User: Which surface of the target does this nanobody cover? The target is a type VI secretion protein from Erwiniaceae.

Target: MKKFLMLFALTLSPAALAITPPVPDSFKQPQIFSNWLLNRCAGKASTDKAFTNDAFKSASAWLEVSHLPVEAFSDGDKLINAYLKMNLTGSVTGNFNMMKCTLLSQSQDAEALYNKYKK

Starting binder: QVQLQESGGGLVQAGGSLRLSCAASGTTVSINPVGWYRQAPGKERELVAGILSADLRVYADSVKGRFTISRDNAKNTVYLQMNSLKPEDTAVYYCAVARRGGLSLSGRGAYWGQGTQVTVSS

The two are predicted to dock like this:
């Protein structure tokens, strides 16, 4: 008695993982404001014109998907200027401008400014 | 429960020095950002000095070169050495320890002490 063994050949194509990159309007509004603060701060802190232009264009892209009124971004610039005045010192030399911008964007000051204008 | 106790304030003549101490309990100053804030009458509270990490300090522009923040991890205590004091340094000084997310410029969301008065006479 011949037993018929049916081999089901499953052809596995190497399917590229469909990674959908996050788009700016897929973020929550608080995170959109934090991202605007970060990019705006980085651009204001830099003396490299090409970097500044890229950072301000990136900030504008986050602004376009924000629901906040223009006053939030005006007050955001004041808050950015206050954070950039901080004098950070460490074991290595540097002015730590990107650290100031990261601290700002994740700060409870940024959260309070968002909450002032959200509606 | 977090408690912060400031000490070392007082009256001092311009050009003098003071050292503030902040003893902490219920939180660990070696792993949390810590700072000193001050509030003068009619003014907003401002960050004076902070330890943001083991290797990173922050100072207000008005105190840079005159004030030094430090900590003693074994005593769970934060210090502010204030040299070359000016009448403009007159304020209540508050110790703060970050609760979550680090120190902010306003100190929003931190644990706070009761404050110690510093008065600098001309």
């Amino acid at each position: 008695m011949k037993k018929f063994l049916m081999l089901f050949a499953l052809t596995l194509s190497p399917a590229a993982l469909a990674i959908t990159p996050p788009v700016p309007d897929s973020f929550k509004q608080p995170q959109i404001f934090s991202n605007w603060l970060l990019n705006r701060c980085a651009g204001k802190a830099s003396t490299d014109k090409a970097f500044t232009n890229d950072a301000f264009k990136s900030a504008s892209a986050w602004l376009e998907v924000s629901h906040l009124p223009v006053e939030a971004f005006s007050d955001g610039d004041k808050l950015i200027n206050a954070y950039l005045k901080m004098n950070l010192t460490g074991s290595v030399t540097g002015n730590f401008n990107m650290m100031k911008c990261t601290l700002l964007s994740q700060s409870q000051d940024a959260e309070a400014l968002y909450n002032k204008y959200k509606k | 429960q977090v408690q912060l106790q400031e000490s070392g304030g007082g009256l001092v003549q311009a050009g003098g020095s003071l050292r503030l101490s902040c003893a902490a309990s219920g939180t660990t100053v070696s792993i949390n950002p810590v700072g000193w804030y001050r509030q003068a009458p009619g003014k907003e509270r401002e960050l004076v000095a902070g330890i943001l990490s083991a290797d990173l300090r922050v100072y207000a522009d008005s105190v840079k070169g005159r004030f030094t923040i430090s900590r003693d991890n074994a005593k769970n205590t934060v210090y502010l050495q204030m040299n070359s004091l000016k009448p403009e340094d007159t304020a209540v000084y508050y110790c703060a320890v970050a609760r979550r997310g680090g120190l902010s410029l306003s100190g929003r969301g931190a644990y706070w002490g009761q404050g110690t008065q510093v008065t600098v006479s001309s």

Expert: It covers a short strand, the neighboring loops and parts of nearby helices. All structures and outcomes here are computed predictions, with nothing measured experimentally. Numbering runs sequentially along each chain, without an antibody scheme.

In the binder's CDR2 loop, R57 and Y59 pair backbone to backbone with target strand residues T89 and N87, while L56 and V58 lie against a hydrophobic patch around target L88. In CDR3, binder L105 nestles against target A82, Y83 and M86, binder S106 hydrogen bonds to target D109, and binder R100 makes a backbone hydrogen bond to target Q108.

User: Would R57T/R108A in the binder help or hurt the interaction?

Expert: Hurt, by the prediction, so the starting sequence remains the working design. Binder T57 keeps the backbone pairing with target T89. Binder R108 rests against target Q108 and A112, whereas alanine only grazes Q108. That lost packing may be the cost, despite a new backbone hydrogen bond from binder G109 to target Q108.

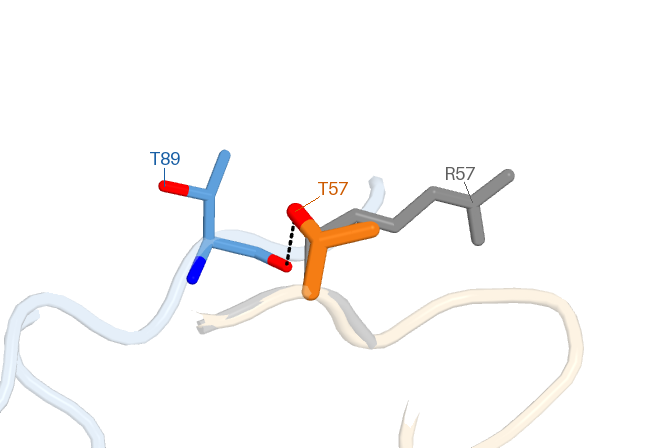
R57T beside target T89, with the old side chain in gray, the new one in orange and the target in blue. These views use one predicted model apiece and draw its polar contacts as dashes; the discussion ignores those that don't recur across predictions.

User: I'm thinking about L56W/V58I. Worth it?

Expert: Probably, yes. A gain in binding is predicted, and this becomes the working design. Binder W56 keeps leucine's contacts with target L88, F96 and M99 and extends to T89 and G90. Binder I58, like valine, sits against target M86 and L88. The larger side chains plausibly bury more hydrophobic surface, though neither can be credited alone. The gain comes even as CDR3 loses backbone hydrogen bonds from L105 to target Y83 and S106 to target D109, along with R108's packing against target Q108.

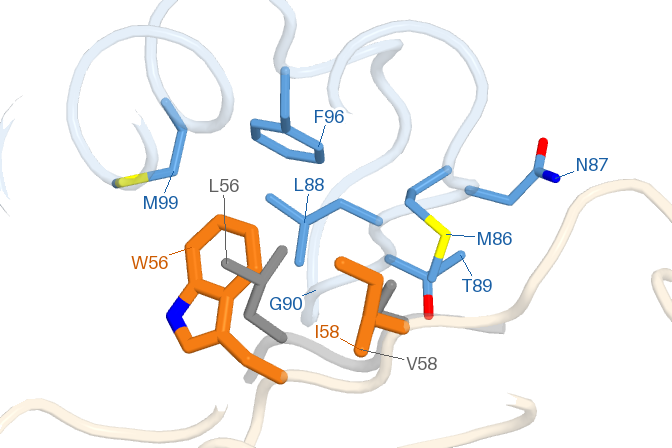
L56W/V58I among target M86, L88, T89, G90, F96 and M99.

User: I'm deciding whether to order S104A/R108V. Does it bind better or worse than the working design?

Expert: Better; predicted binding improves, and both changes carry forward. Binder position 104 only skims the target as serine or alanine. Binder V108 settles against target Q108, where arginine leans on A112. The backbone bonds from binder L105 to target Y83 and binder S106 to target D109 return, and binder A60 meets target M86, suggesting that the binder seats more snugly.

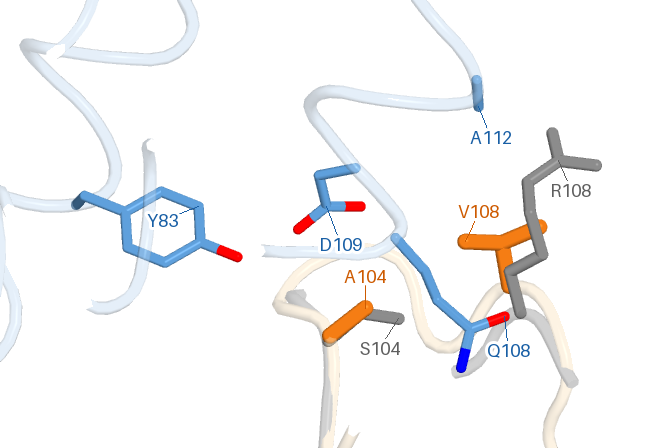
S104A/R108V near target Y83, Q108, D109 and A112.

User: Is Y59N/L105E predicted to be the better binder here?

Expert: No, it is predicted to be far worse. The model finds no reliable bound arrangement, so the new contacts are unknown. Binder Y59 pairs with target N87 through its backbone, but L105 uses its side chain against target A82, Y83 and M86. Putting a charge on that nonpolar patch is the likelier problem.

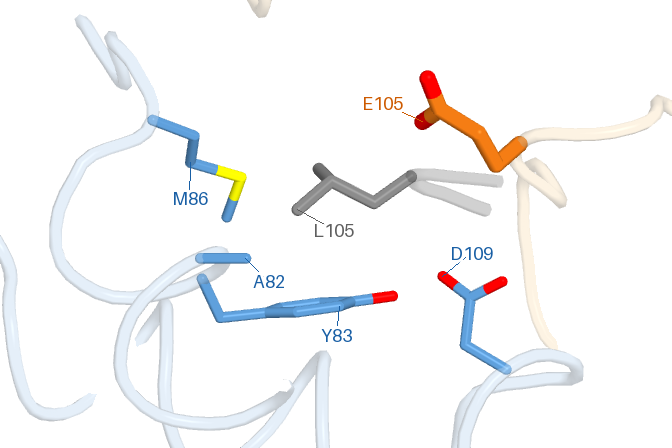
L105E with target A82, Y83, M86 and D109.

User: Would A104G/L105D/S106G help or hurt?

Expert: Hurt badly, according to the model, which cannot place this design with confidence. Aspartate replaces the hydrophobic binder L105, and glycine removes the S106 hydroxyl that bonds to target D109. The added glycines may also loosen the loop.

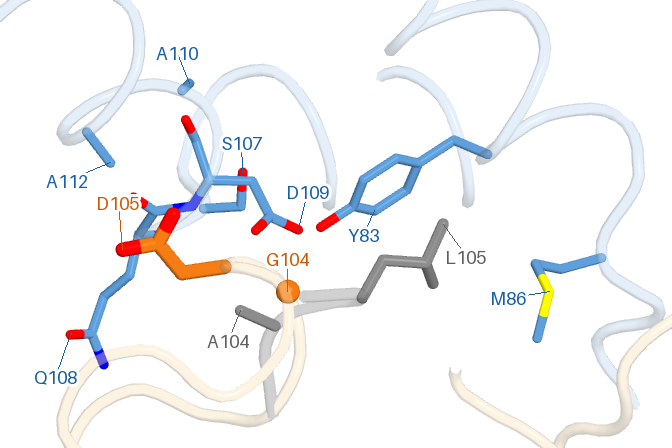
A104G/L105D laid onto the earlier design's pose, near target Y83, M86, Q108 and D109.

User: Is R100A/V108N worth trying?

Expert: Probably not; binding is predicted to fall sharply. Binder A100 retains the backbone bond to target Q108, but the polar N108 hardly reaches that residue, which valine lies against. Binder L105 gains packing against target D109, yet its backbone bond to target Y83 goes, as do binder S106's to target D109 and binder A60's contact with target M86. CDR3 appears less well seated.

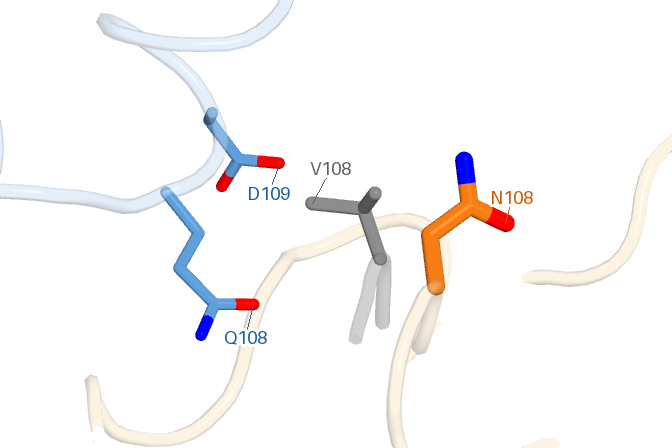
V108N beside target Q108 and D109.

User: If I order L105F/G109V, should I expect better or worse binding?

Expert: Much worse; predicted binding drops, and no dependable complex emerges. Phenylalanine may fit poorly where binder L105 meets target A82, Y83 and M86. Binder G109 only brushes target Q108, but valine there could restrict the loop's shape.

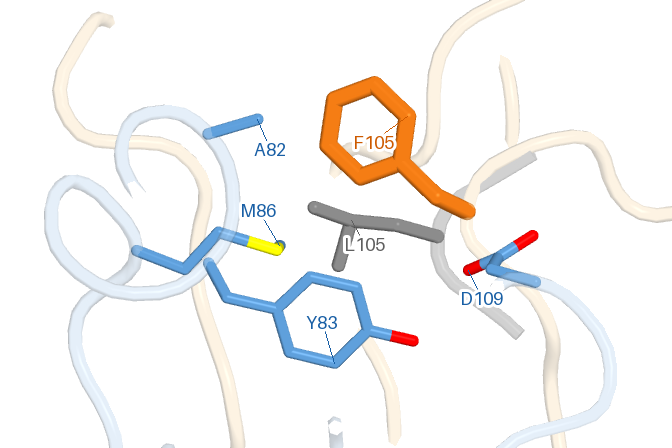
L105F with target A82, Y83, M86 and D109.

User: Is D55I/L105F predicted to beat the working design?

Expert: No, it is predicted to be far worse. Binder position 55 stays at the fringe of target T89, G90 and S91. Binder F105 keeps leucine's packing partners and the backbone bond to target D109, but loses the one to Y83. The ring may displace the loop, or isoleucine may suit a peripheral site poorly; the modest contact difference doesn't fully explain the drop.

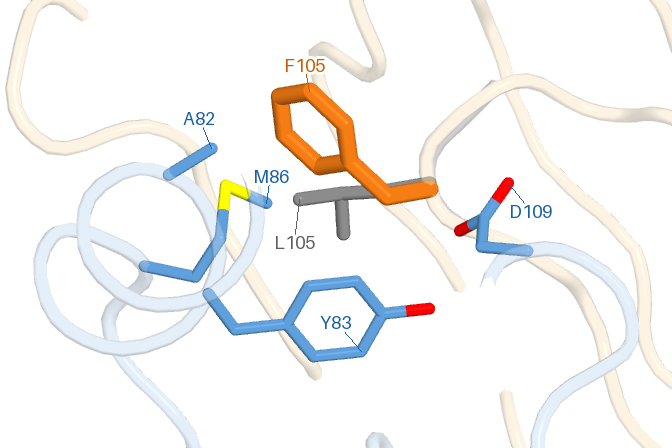
L105F against target A82, Y83, M86 and D109.

User: Would G101E/V108H help or hurt the interaction?

Expert: Hurt, with a large predicted loss. Binder E101 presses against target Q108, which glycine scarcely reaches, and binder H108 contacts it as valine does. Meanwhile, binder R100 loses its backbone bond to that same residue. Crowding around the glutamine may disrupt the bond.

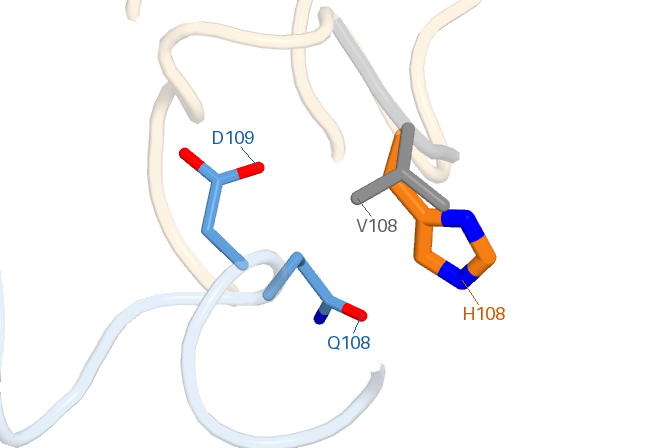
V108H beside target Q108 and D109.

User: I'm considering R57T/R100Y/A104K. Worth it?

Expert: Probably not; a steep fall in binding is predicted, with no trustworthy placement. In the working design, binder R57 and R100 make backbone bonds to target T89 and Q108, and A104 sits at the interface's edge. Those contacts don't reveal which change does the damage.

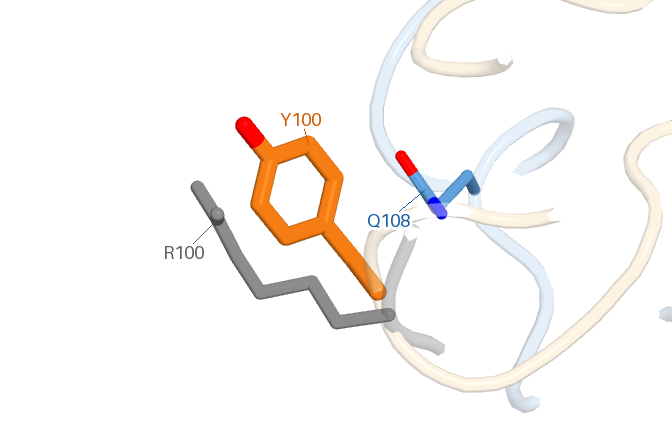
R100Y laid onto the earlier design's pose, beside target Q108.

User: Before I order L52P/S106T/V108L, does it bind better or worse?

Expert: Far worse in the prediction, and its position on the target is uncertain. Binder L52 has little contact, but proline could distort CDR2. Binder T106 and L108 add bulk where serine bonds to target D109 and valine meets target Q108. Any of these could contribute.

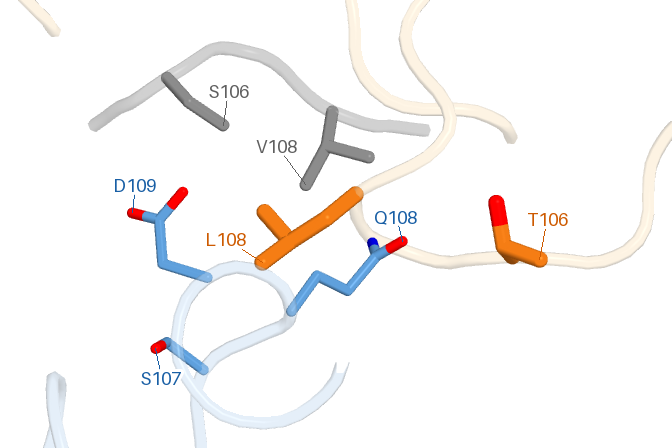
S106T/V108L laid onto the earlier design's pose, near target S107, Q108 and D109.

User: Is G101F/L105F/S106L predicted to be the better binder?

Expert: No, it is predicted to be much worse, without a credible bound structure. Leucine cannot reproduce binder S106's side-chain hydrogen bond to target D109. The phenylalanines may also crowd CDR3 where it approaches target Q108 and Y83.

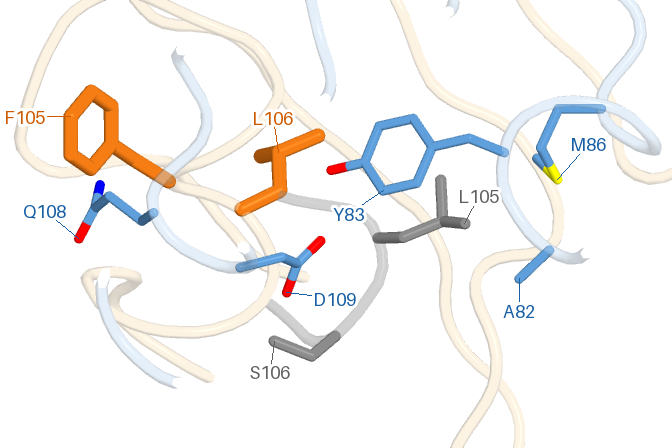
L105F/S106L laid onto the earlier design's pose, near target A82, Y83, M86, Q108 and D109.

User: Would R57K/G102Y help or hurt?

Expert: Hurt severely, the model predicts, and it settles on no convincing complex. Lysine keeps binder R57's charge and could in principle keep its backbone pairing with target T89. Binder G102 lies just within reach of target Q108, so a bulky tyrosine might obstruct the loop, but the contacts leave the cause open.

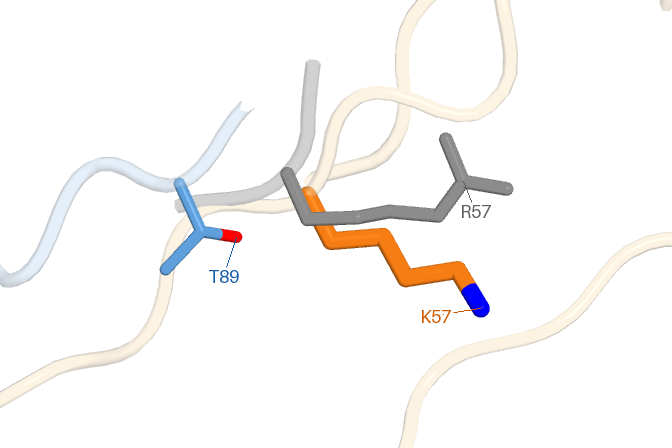
R57K laid onto the earlier design's pose, beside target T89.

User: What about Y59A/G109V? Worth making?

Expert: Probably not; predicted binding falls a long way. Binder A59 still pairs with the backbone of target N87, and binder V109 contacts target Q108 more fully than glycine. However, binder A60 leaves target M86, and the backbone bonds from binder L105 to target Y83 and binder S106 to target D109 disappear. The pair seems to disturb the wider fit.

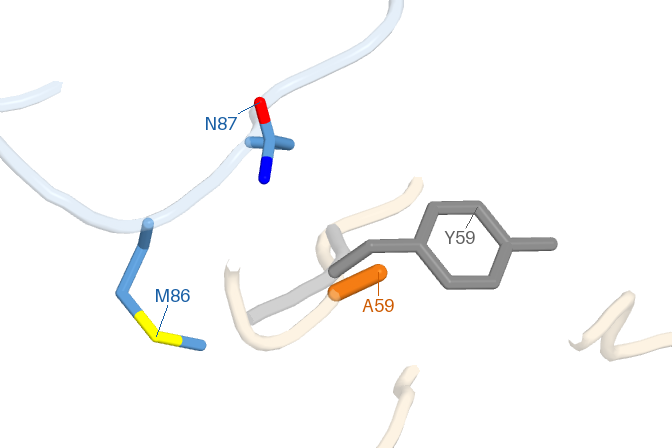
Y59A beside target M86 and N87.

User: I'm deciding whether to order D55E/Y59Q/G102N. Better or worse than the working design?

Expert: Better; predicted binding improves, and all three changes join the working design. Binder Q59 keeps the backbone pairing with target N87, while E55 and N102 remain as peripheral as their predecessors. Elsewhere, binder A104 now rests against target D109, and binder K64 loses a hydrogen bond to target N87. These shifts don't clearly explain the gain.

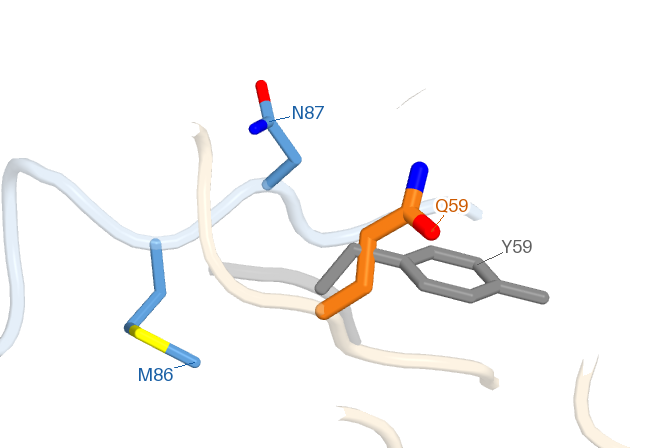
Y59Q beside target M86 and N87.

User: Is I58E/R100N predicted to be better still?

Expert: No, it is predicted to be worse. Binder I58 spans target M86 and L88, whereas glutamate keeps only M86 and brings a charge to a hydrophobic surface. Binder N100 also loses the backbone bond that arginine makes to target Q108. Either loss could matter.

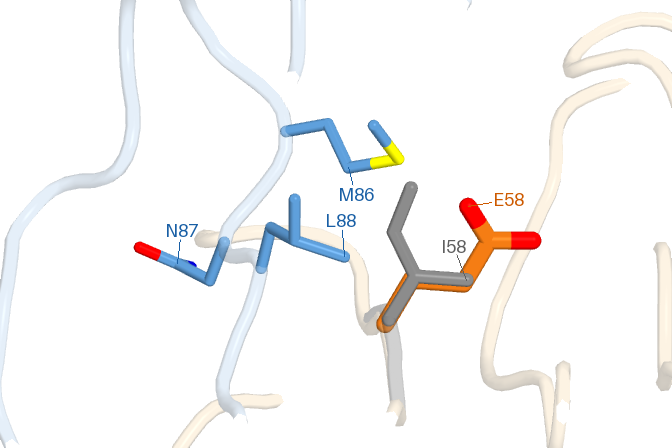
I58E with target M86, N87 and L88.

User: Would V108I/G109E help or hurt?

Expert: Hurt; weaker binding is expected. Binder I108 lies against target Q108 as valine does, and binder E109 adds packing there that glycine lacks. But binder R100's backbone bond to target Q108 goes, along with binder A104's packing against target D109. The extra bulk may nudge CDR3 out of position.

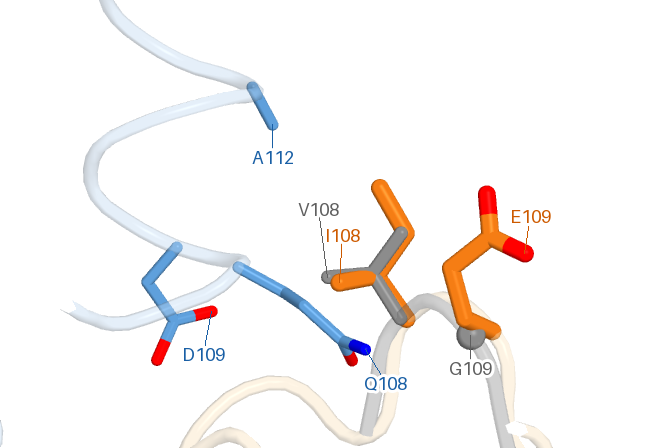
V108I/G109E near target Q108, D109 and A112.

User: Which design comes out best overall?

Expert: The one carrying D55E/L56W/V58I/Y59Q/G102N/S104A/R108V. It is predicted to bind far better than the starting nanobody, and its interface is modelled with confidence.

Final binder: QVQLQESGGGLVQAGGSLRLSCAASGTTVSINPVGWYRQAPGKERELVAGILSAEWRIQADSVKGRFTISRDNAKNTVYLQMNSLKPEDTAVYYCAVARRGNLALSGVGAYWGQGTQVTVSS

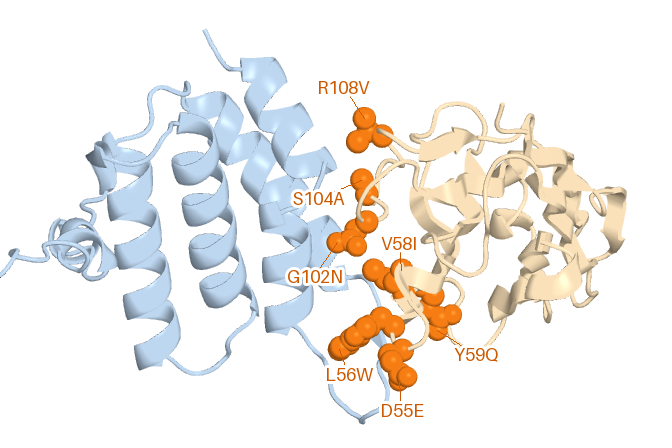
The whole final complex, with the target pale blue, the binder pale orange and the side chains that differ from the start as orange spheres.

User: What does this target want from a binder?

Expert: The predictions favor a grip by both CDR2 and CDR3, although the changes come in groups, so preferences at single positions are inferences.

In CDR2, they favor backbone pairing of binder positions 57 and 59 with target T89 and N87, supported by large hydrophobic side chains: tryptophan at 56 over target L88, F96 and M99, and isoleucine at 58 over target M86 and L88. Binder position 59 need not be aromatic, since glutamine is accommodated.

In CDR3, they favor leucine at 105 against target A82, Y83 and M86, serine at 106 bonding to target D109, and a small alanine at 104. Around target Q108, they favor a compact valine at binder 108 and an intact backbone bond from binder R100.

The binder changes to avoid, on these predictions, are a negative charge at 58 or 105, phenylalanine at 105, replacement of S106, and side chains in place of G101 or G109. Each appears only in designs predicted to bind worse, even when it adds contact with the target.